Tuning a minibinder against an NttA domain protein

The target is a T2SS substrate NttA domain-containing protein from unclassified Betaproteobacteria.

Target sequence: MHPLLKTLFGVVLTLTFGPAFAGTEGTKGCDAGKREWVEYIQDNLPFLFCDVDSPFVKCADVSPIQCRKIASAAATECLAKLDQTIPPLLNRTEAGDRGEAVGDCMGGKMFKAIKLREDKDPGCAGML

Starting binder: SREELLKRLEEVIKRIRGPAAAPYRQAAAYLRGSGDIESMESYFERLSQFWPEEFEEIMSILREIAAAEER

Computed backbone of the complex, before any changes:
């Protein structure tokens, strides 16, 4: 499998709208609509948590696909929970703040849903 | 020292905003447990597509940690 092909697909999405959706300076002066931003988070954040090299995949008895299913459910729950805090139009700072909040919420839910094992890898003790 | 470098890494990661912030913090925790440097370099490269601002600083610290481990 070519990591560059997966990266190129994600990079195109990221470079076009990613910085505004992720809260970077790459799209300074562009705001994101709430609907588009929520879709971006739902579509992409599970892949960030559940990358093949991510600590969740390395330290648990789950495949990247199984991890992403759990993360996607968590994203749905967290986006619903935080819905009233998401403005109808997000600037870079708001996209960053709300993205961090959704990520924190998802991380907590994933820690509850996925049993991490310190014995799988020396680094996994750091996760616990 | 490794501990000092990990502290610097964690301080840089605290500045990261957006949806990548939690994944970066989890990766730092994995490295604190003596996790594999090479896999985290690859992971950070992919995370940087979503929050690139601290990427060079993070990679510089990781290279210092890798060099220290070879000594």
């Amino acid at each position: 499998m070519h990591p560059l092909l997966k990266t190129l697909f994600g990079v195109v999405l990221t470079l076009t709208f990613g910085p505004a959706f992720a809260g970077t300076e790459g799209t300074k002066g562009c705001d994101a609509g709430k609907r588009e931003w929520v879709e971006y988070i739902q579509d992409n954040l599970p892949f960030l948590f559940c990358d093949v090299d991510s600590p969740f995949v390395k330290c648990a008895d789950v495949s990247p696909i199984q991890c992403r299913k759990i993360a996607s459910a968590a994203a749905t729950e967290c986006l619903a929970k935080l819905d009233q805090t998401i403005p109808p139009l997000l600037n870079r700072t708001e996209a960053g703040d709300r993205g961090e909040a959704v990520g924190d919420c998802m991380g907590g839910k994933m820690f509850k849903a996925i049993k991490l094992r310190e014995d799988k890898d020396p680094g996994c003790a750091g996760m616990l | 020292s490794r501990e000092e470098l990990l502290k610097r890494l964690e301080e840089v990661i605290k500045r990261i905003r957006g949806p990548a912030a939690a994944p970066y913090r989890q990766a730092a925790a994995y490295l604190r447990g003596s996790g594999d440097i090479e896999s985290m370099e690859s992971y950070f490269e992919r995370l940087s597509q979503f929050w690139p601002e601290e990427f060079e600083e993070i990679m510089s610290i990781l290279r210092e940690i890798a060099a220290a481990e070879e000594r």

All structures and binding changes here are computed predictions, with nothing measured in the lab.

Problem: Binder A27 grazes target P55, and binder F50 rests against target Y40, N44 and L48. Does A27E+F50Y gain or lose predicted affinity?

Solution: It loses a great deal. No reliable pose emerges, so contacts cannot explain why.

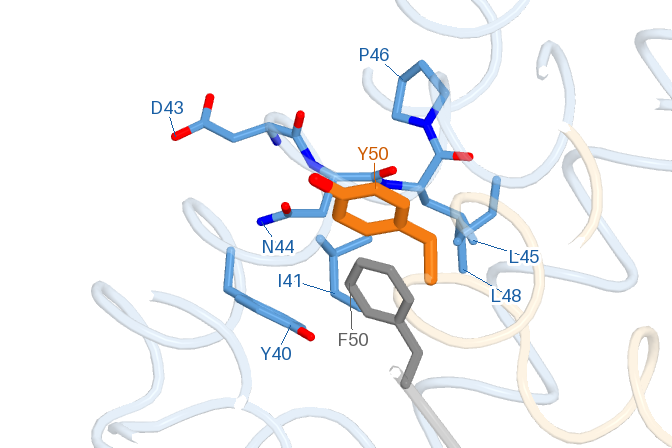
F50Y laid onto the earlier pose near target Y40, N44 and L48, with the old side chain gray, the new one orange and the target blue. Dashes in these pictures mark polar contacts in a single prediction; the discussion ignores those that don't recur across predictions.

Problem: Binder R46 forms salt bridges with target D51 and D53. Would A27Q+R46F, which also replaces that alanine, be expected to raise or lower binding?

Solution: Lower it, most likely. Q27 hydrogen-bonds to the target's D53 backbone, and F46 meets target F21 and L48. These probably fail to repay the lost charge pairing.

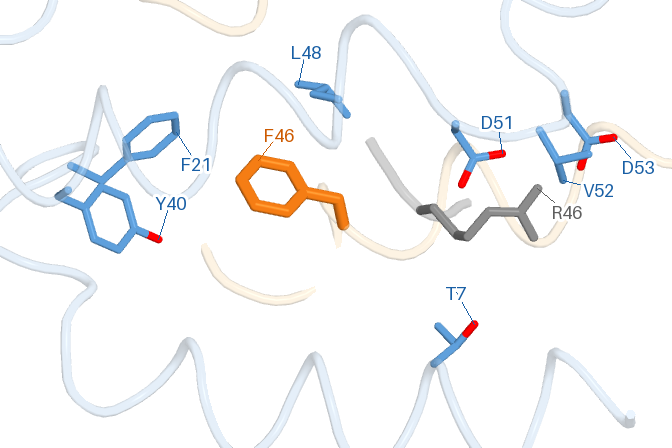
R46F with target F21, L48, D51 and D53.

Problem: Binder A22 and P23 lie against target F49, while binder M40 skims target D53 and K58. How does predicted binding shift with A22G+P23V+M40A?

Solution: It shifts downward. V23 still reaches the target's F49, but G22 and A40 make no lasting contact. Thinner cover over that ring may contribute.

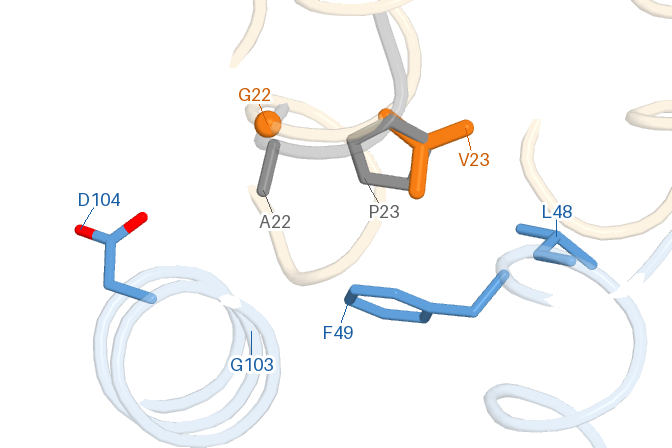
P23V and A22G near target L48 and F49.

Problem: Binder R25 pairs with target E100 and D104, binder R46 with target D51 and D53, and binder L47 touches target L48. Does R25E+R46L+L47Y gain or lose predicted affinity?

Solution: It loses heavily, with no trustworthy pose. Removing positive charge from both acidic patches, and facing one with a glutamate, is a plausible cause.

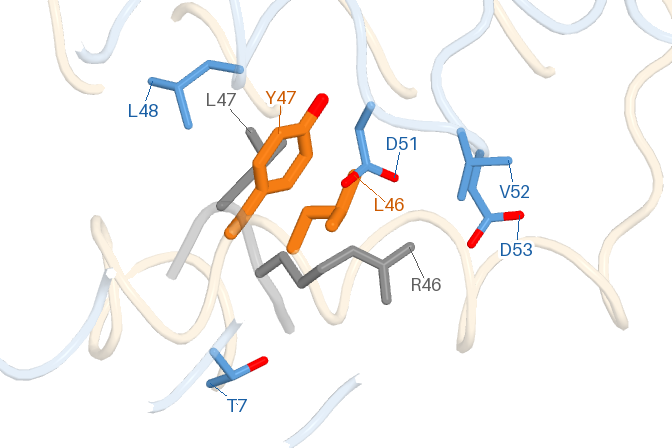
R46L and L47Y laid onto the earlier pose near target L48, D51 and D53.

Problem: Binder S34, in a loop, brushes target P122 and G123, and binder S39 sits against target D53. Should S34G+S39A raise or lower predicted binding?

Solution: Raise it, making this the best design so far. G34 remains peripheral, A39 touches target K58 as well as D53, and binder M40 settles against target P55. Alanine may steady the third helix while glycine eases the loop, though their effects cannot be separated.

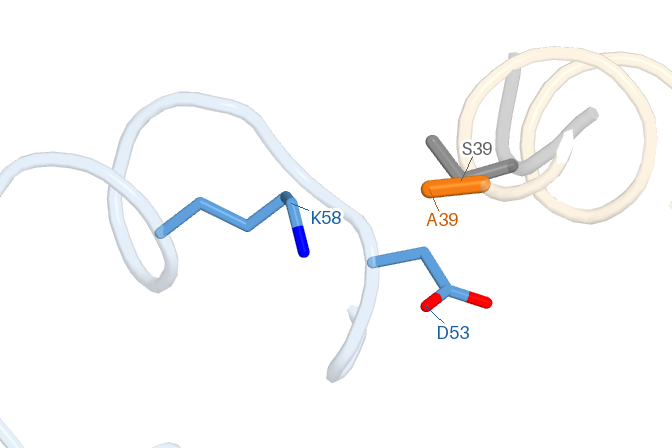
S39A beside target D53 and K58.

Problem: Binder P19 nestles among nonpolar target residues, including L45. Binder Y43 lies along target D51 and D53 to P55, hydrogen-bonding to the L48 backbone. How does modelled binding shift with P19E+Y43N?

Solution: It shifts downward from the best design so far. E19 gains a hydrogen bond to target Y40, but N43 hardly reaches the target, and binder R46 loses its bridge to target D53. Asparagine is probably too short to replace the ring.

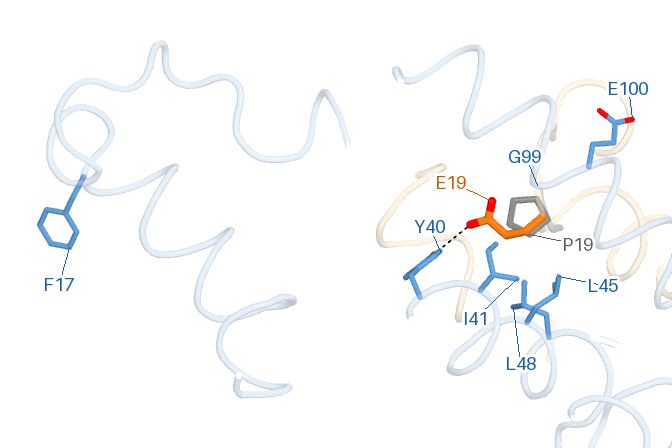
P19E among target Y40, I41, L45 and G99.

Problem: Binder Y30 spans target P55, K58, C59, G123 and M127 and hydrogen-bonds to D121. Binder A39 touches target D53 and K58. Does Y30T+A39M gain or lose predicted affinity?

Solution: It loses affinity. M39 reaches target K58 and D121, but T30 keeps only P55, G123 and M127. Threonine likely leaves the tyrosine's space underfilled.

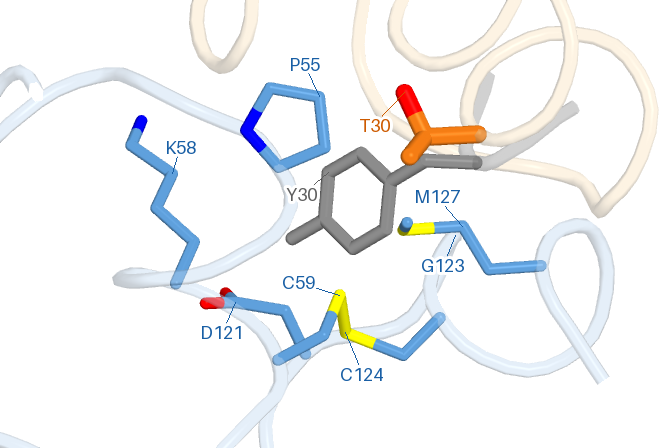
Y30T with target P55, K58, C59, D121, G123 and M127.

Problem: Binder R17 forms a salt bridge with target E100, and binder D36 lightly touches target K58 and D121. Would R17Y+D36S be expected to raise or lower binding?

Solution: Lower it, most likely. Y17 meets target G96 and hydrogen-bonds to R92, while S36 falls out of contact. Losing the charge pair may outweigh the new bond.

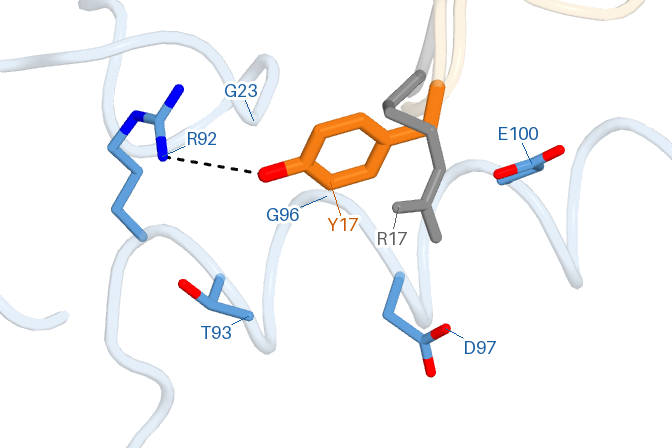
R17Y near target R92, G96 and E100.

Problem: How does predicted binding shift with R17L+A27I, replacing the binder arginine paired with target E100 and the alanine beside target P55?

Solution: It shifts sharply downward. L17 finds no stable partner, and I27 presses against target P55. Leucine cannot pair with an acid, and isoleucine may crowd the interface.

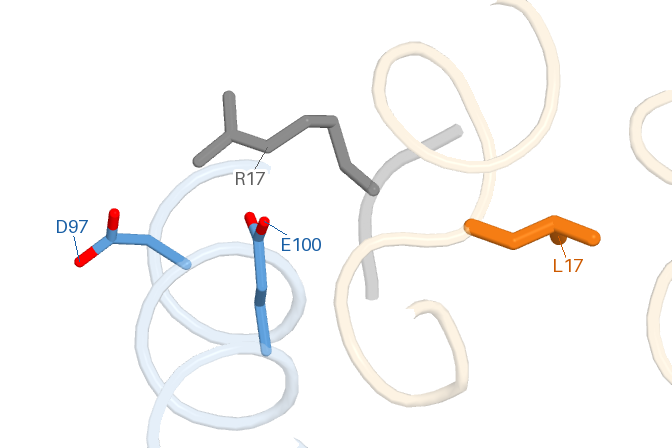
R17L near target D97 and E100.

Problem: Binder R25 now bridges to target D104, and binder F50 contacts target Y40, N44 and L48. Does R25Y+F50M gain or lose predicted affinity?

Solution: It loses affinity. Y25 makes no sustained contact, while M50 keeps target N44 and L48 and trades Y40 for K6. The missing salt bridge is a likely contributor.

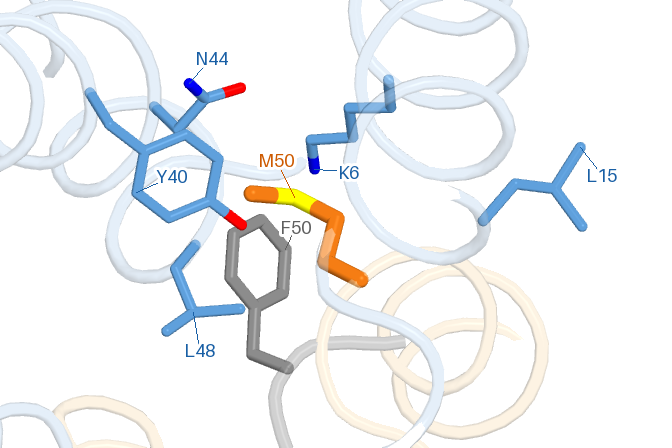
F50M with target K6, Y40, N44 and L48.

Problem: Binder E41 has no regular target partner, and binder W51 only grazes target R92. Should E41I+W51A raise or lower predicted binding?

Solution: Raise it, and both substitutions are carried forward. Neither new residue holds on to the target, but binder D36 gains a salt bridge with target K58. The benefit seems indirect, perhaps from shedding a negative charge near an acidic surface.

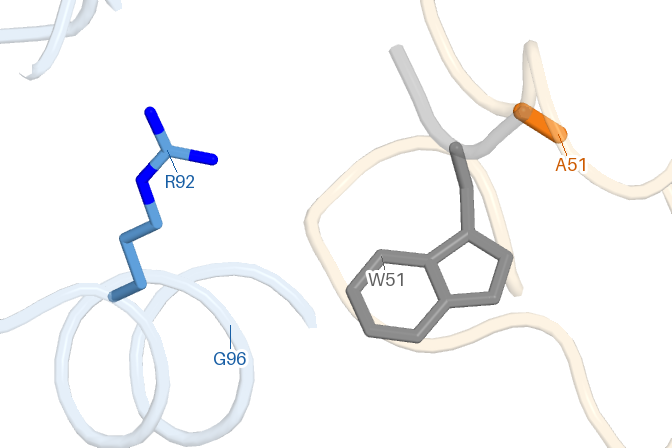
W51A near target R92 and G96.

Problem: Binder A29 skims target G123 and G126, binder M40 touches target P55, and binder F50 leans on target L48. How does modelled binding shift with A29L+M40F+F50R?

Solution: It drops steeply. L29 stays marginal, F40 keeps target P55, and R50 hydrogen-bonds to target N44. Binder D36 and A39 both lose target K58, suggesting that the larger side chains disturb the fit.

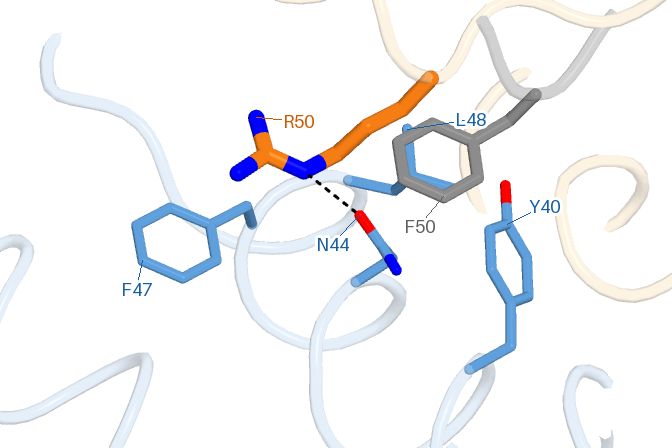
F50R, with the old binder laid onto the new pose, near target N44, F47 and L48.

Problem: Binder A21 touches target E100, binder Q26 lies against target F49, F56, F111 and M127, and binder A27 grazes target P55. Does A21R+Q26Y+A27G gain or lose predicted affinity?

Solution: It gains, becoming the best design so far, although the D36 salt bridge disappears. R21 pairs with target E100, Y26 keeps the glutamine's partners and adds target G107, and G27 stays in light contact. A ring plausibly suits this aromatic pocket and arginine the acid, but no substitution is tested alone.

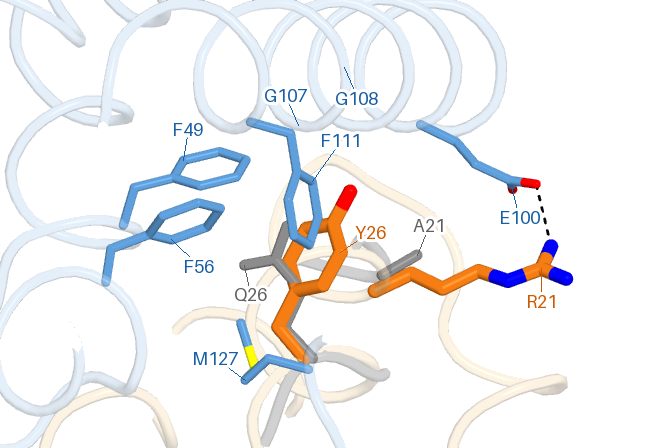
Q26Y and A21R with target F49, F56, E100, G107, F111 and M127.

Problem: Binder G27 sits lightly by target P55, and binder G33 by target P122, G123 and G126. Would G27P+G33S be expected to raise or lower binding?

Solution: Lower it, and by a lot. P27 meets target P55 and S33 hydrogen-bonds to the target's G126 backbone, yet binder A22 and Y26 both lose target F49. A mid-helix proline may distort the segment carrying them.

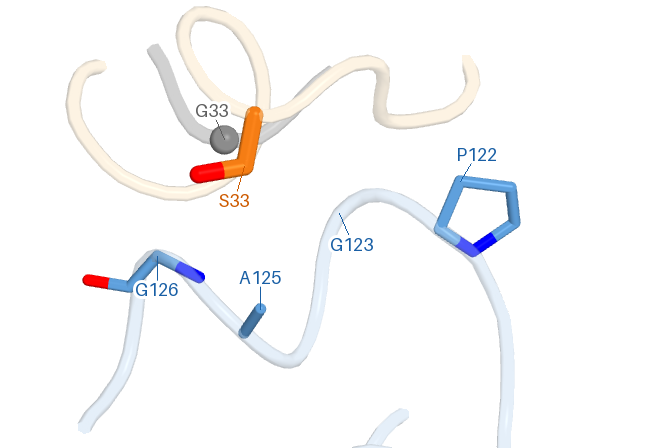
G33S beside target P122, G123 and G126.

Problem: Binder P19 contacts target A22, L45, L48 and G99, binder A22 covers target F49 and G103, and binder G34 brushes target P122 and G123. How does predicted binding shift with P19W+A22H+G34I?

Solution: It shifts downward. W19 reaches target Y40, H22 hydrogen-bonds to the target's backbone, and I34 stays peripheral. The added bulk may displace the helix, since binder G18 loses its backbone bond to target G96 and binder R25 its bridge to target D104.

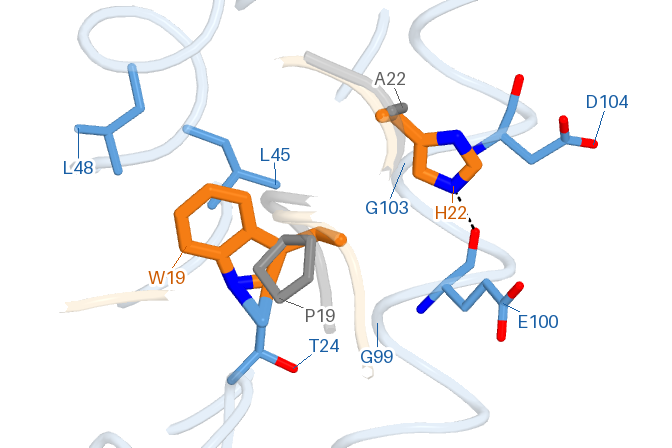
P19W and A22H near target L45, L48, G99, G103 and D104.

Problem: Binder R17 now only skims target E100 and its surroundings, binder A39 touches target D53 and K58, and binder Y43 still bonds to the target's L48 backbone. Does R17N+A39M+Y43I gain or lose predicted affinity?

Solution: It loses substantially. N17 hydrogen-bonds to target D97 and E100, and M39 keeps the alanine's partners, but I43 retains only target D53. As with Y43N, binder R46 loses its bridge to target D53, hinting that the tyrosine organizes this patch.

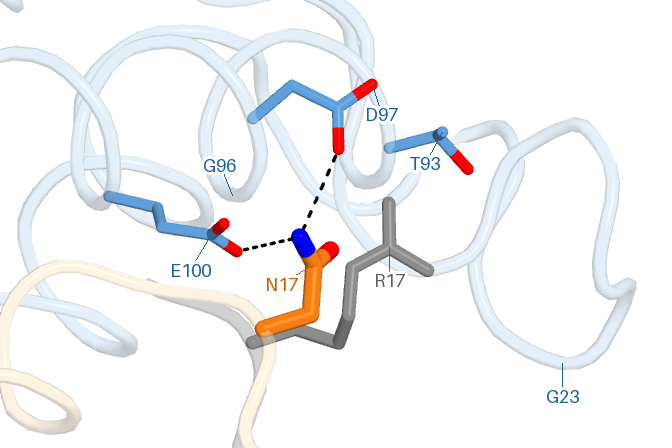
R17N near target G96, D97 and E100.

Problem: Binder I16 and A20 make glancing contact with target E100 and L48, respectively. Should I16S+A20Y raise or lower predicted binding?

Solution: Lower it. S16 remains marginal, Y20 meets target T24, and binder A22 loses target G103. These contacts offer no clear explanation.

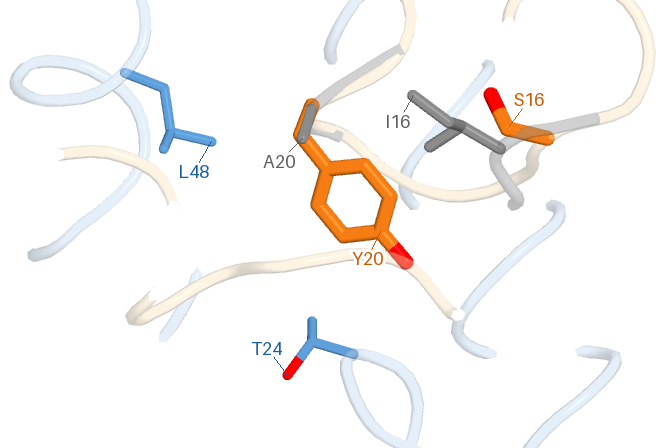
A20Y and I16S near target T24 and L48.

Problem: Binder A20 grazes target L48, while binder F55 has no persistent target contact. How does modelled binding shift with A20V+F55K?

Solution: It hardly shifts, so neither substitution is kept. V20 fits more closely against target L48 and K55 stays clear of the target. The extra nonpolar contact apparently adds little.

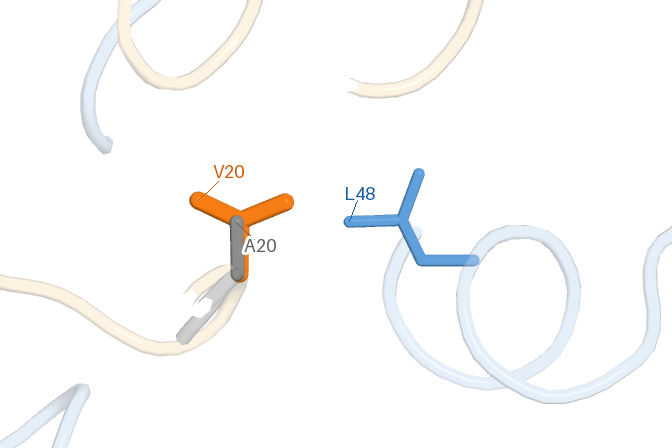
A20V beside target L48.

Problem: Binder K7 lies outside the interface. Does K7R+A20V, again replacing the alanine by target L48, gain or lose predicted affinity?

Solution: Neither, and the best design so far stands. R7 remains out of contact and V20 again meets target L48, while binder Y26 loses target F49. Valine appears merely tolerated here.

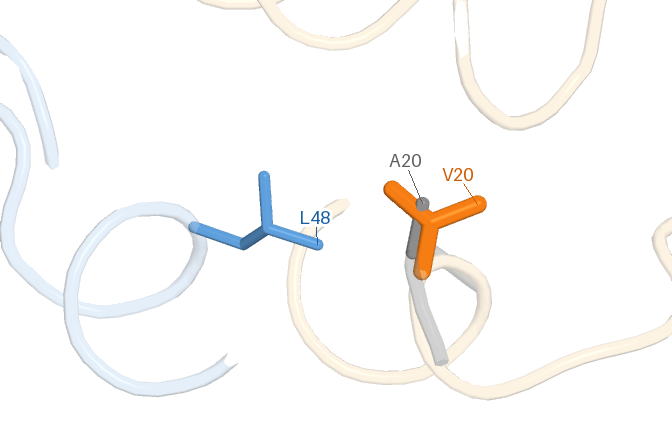
A20V next to target L48.

The best design overall carries A21R+Q26Y+A27G+S34G+S39A+E41I+W51A. It has a confidently modelled interface and is predicted to bind far better than the starting binder.

Final binder: SREELLKRLEEVIKRIRGPARAPYRYGAAYLRGGGDIEAMISYFERLSQFAPEEFEEIMSILREIAAAEER

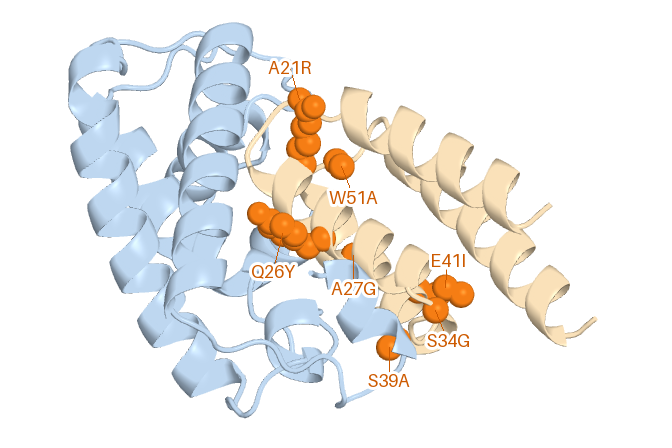
The final complex, with the target pale blue, the binder pale orange and side chains that differ from the start as orange spheres.

What does this target want? Because the substitutions come in groups, lessons about single positions are inferences. The predictions favor binder tyrosines at 26, in the target's F49, F56 and F111 pocket, at 30, reaching target D121, and at 43, bonded to the target's L48 backbone. They favor arginines at binder 21, 25 and 46, facing target E100, D104 and the D51/D53 pair. Binder R17 is also worth keeping, as every variant replacing it fares worse, even once its contacts have faded.

Around the target's L45, L48 and F49, the predictions favor compact P19, A22 and P23 on the binder, with nonpolar L47 and F50 alongside. Small residues suit binder 27, 33, 34 and 39. The changes to avoid are stripping the arginines, shrinking the tyrosines, adding bulk at the snug positions and putting proline in the middle of the second helix. A new hydrogen bond is a poor guide by itself, since many variants gain one and still lose predicted affinity.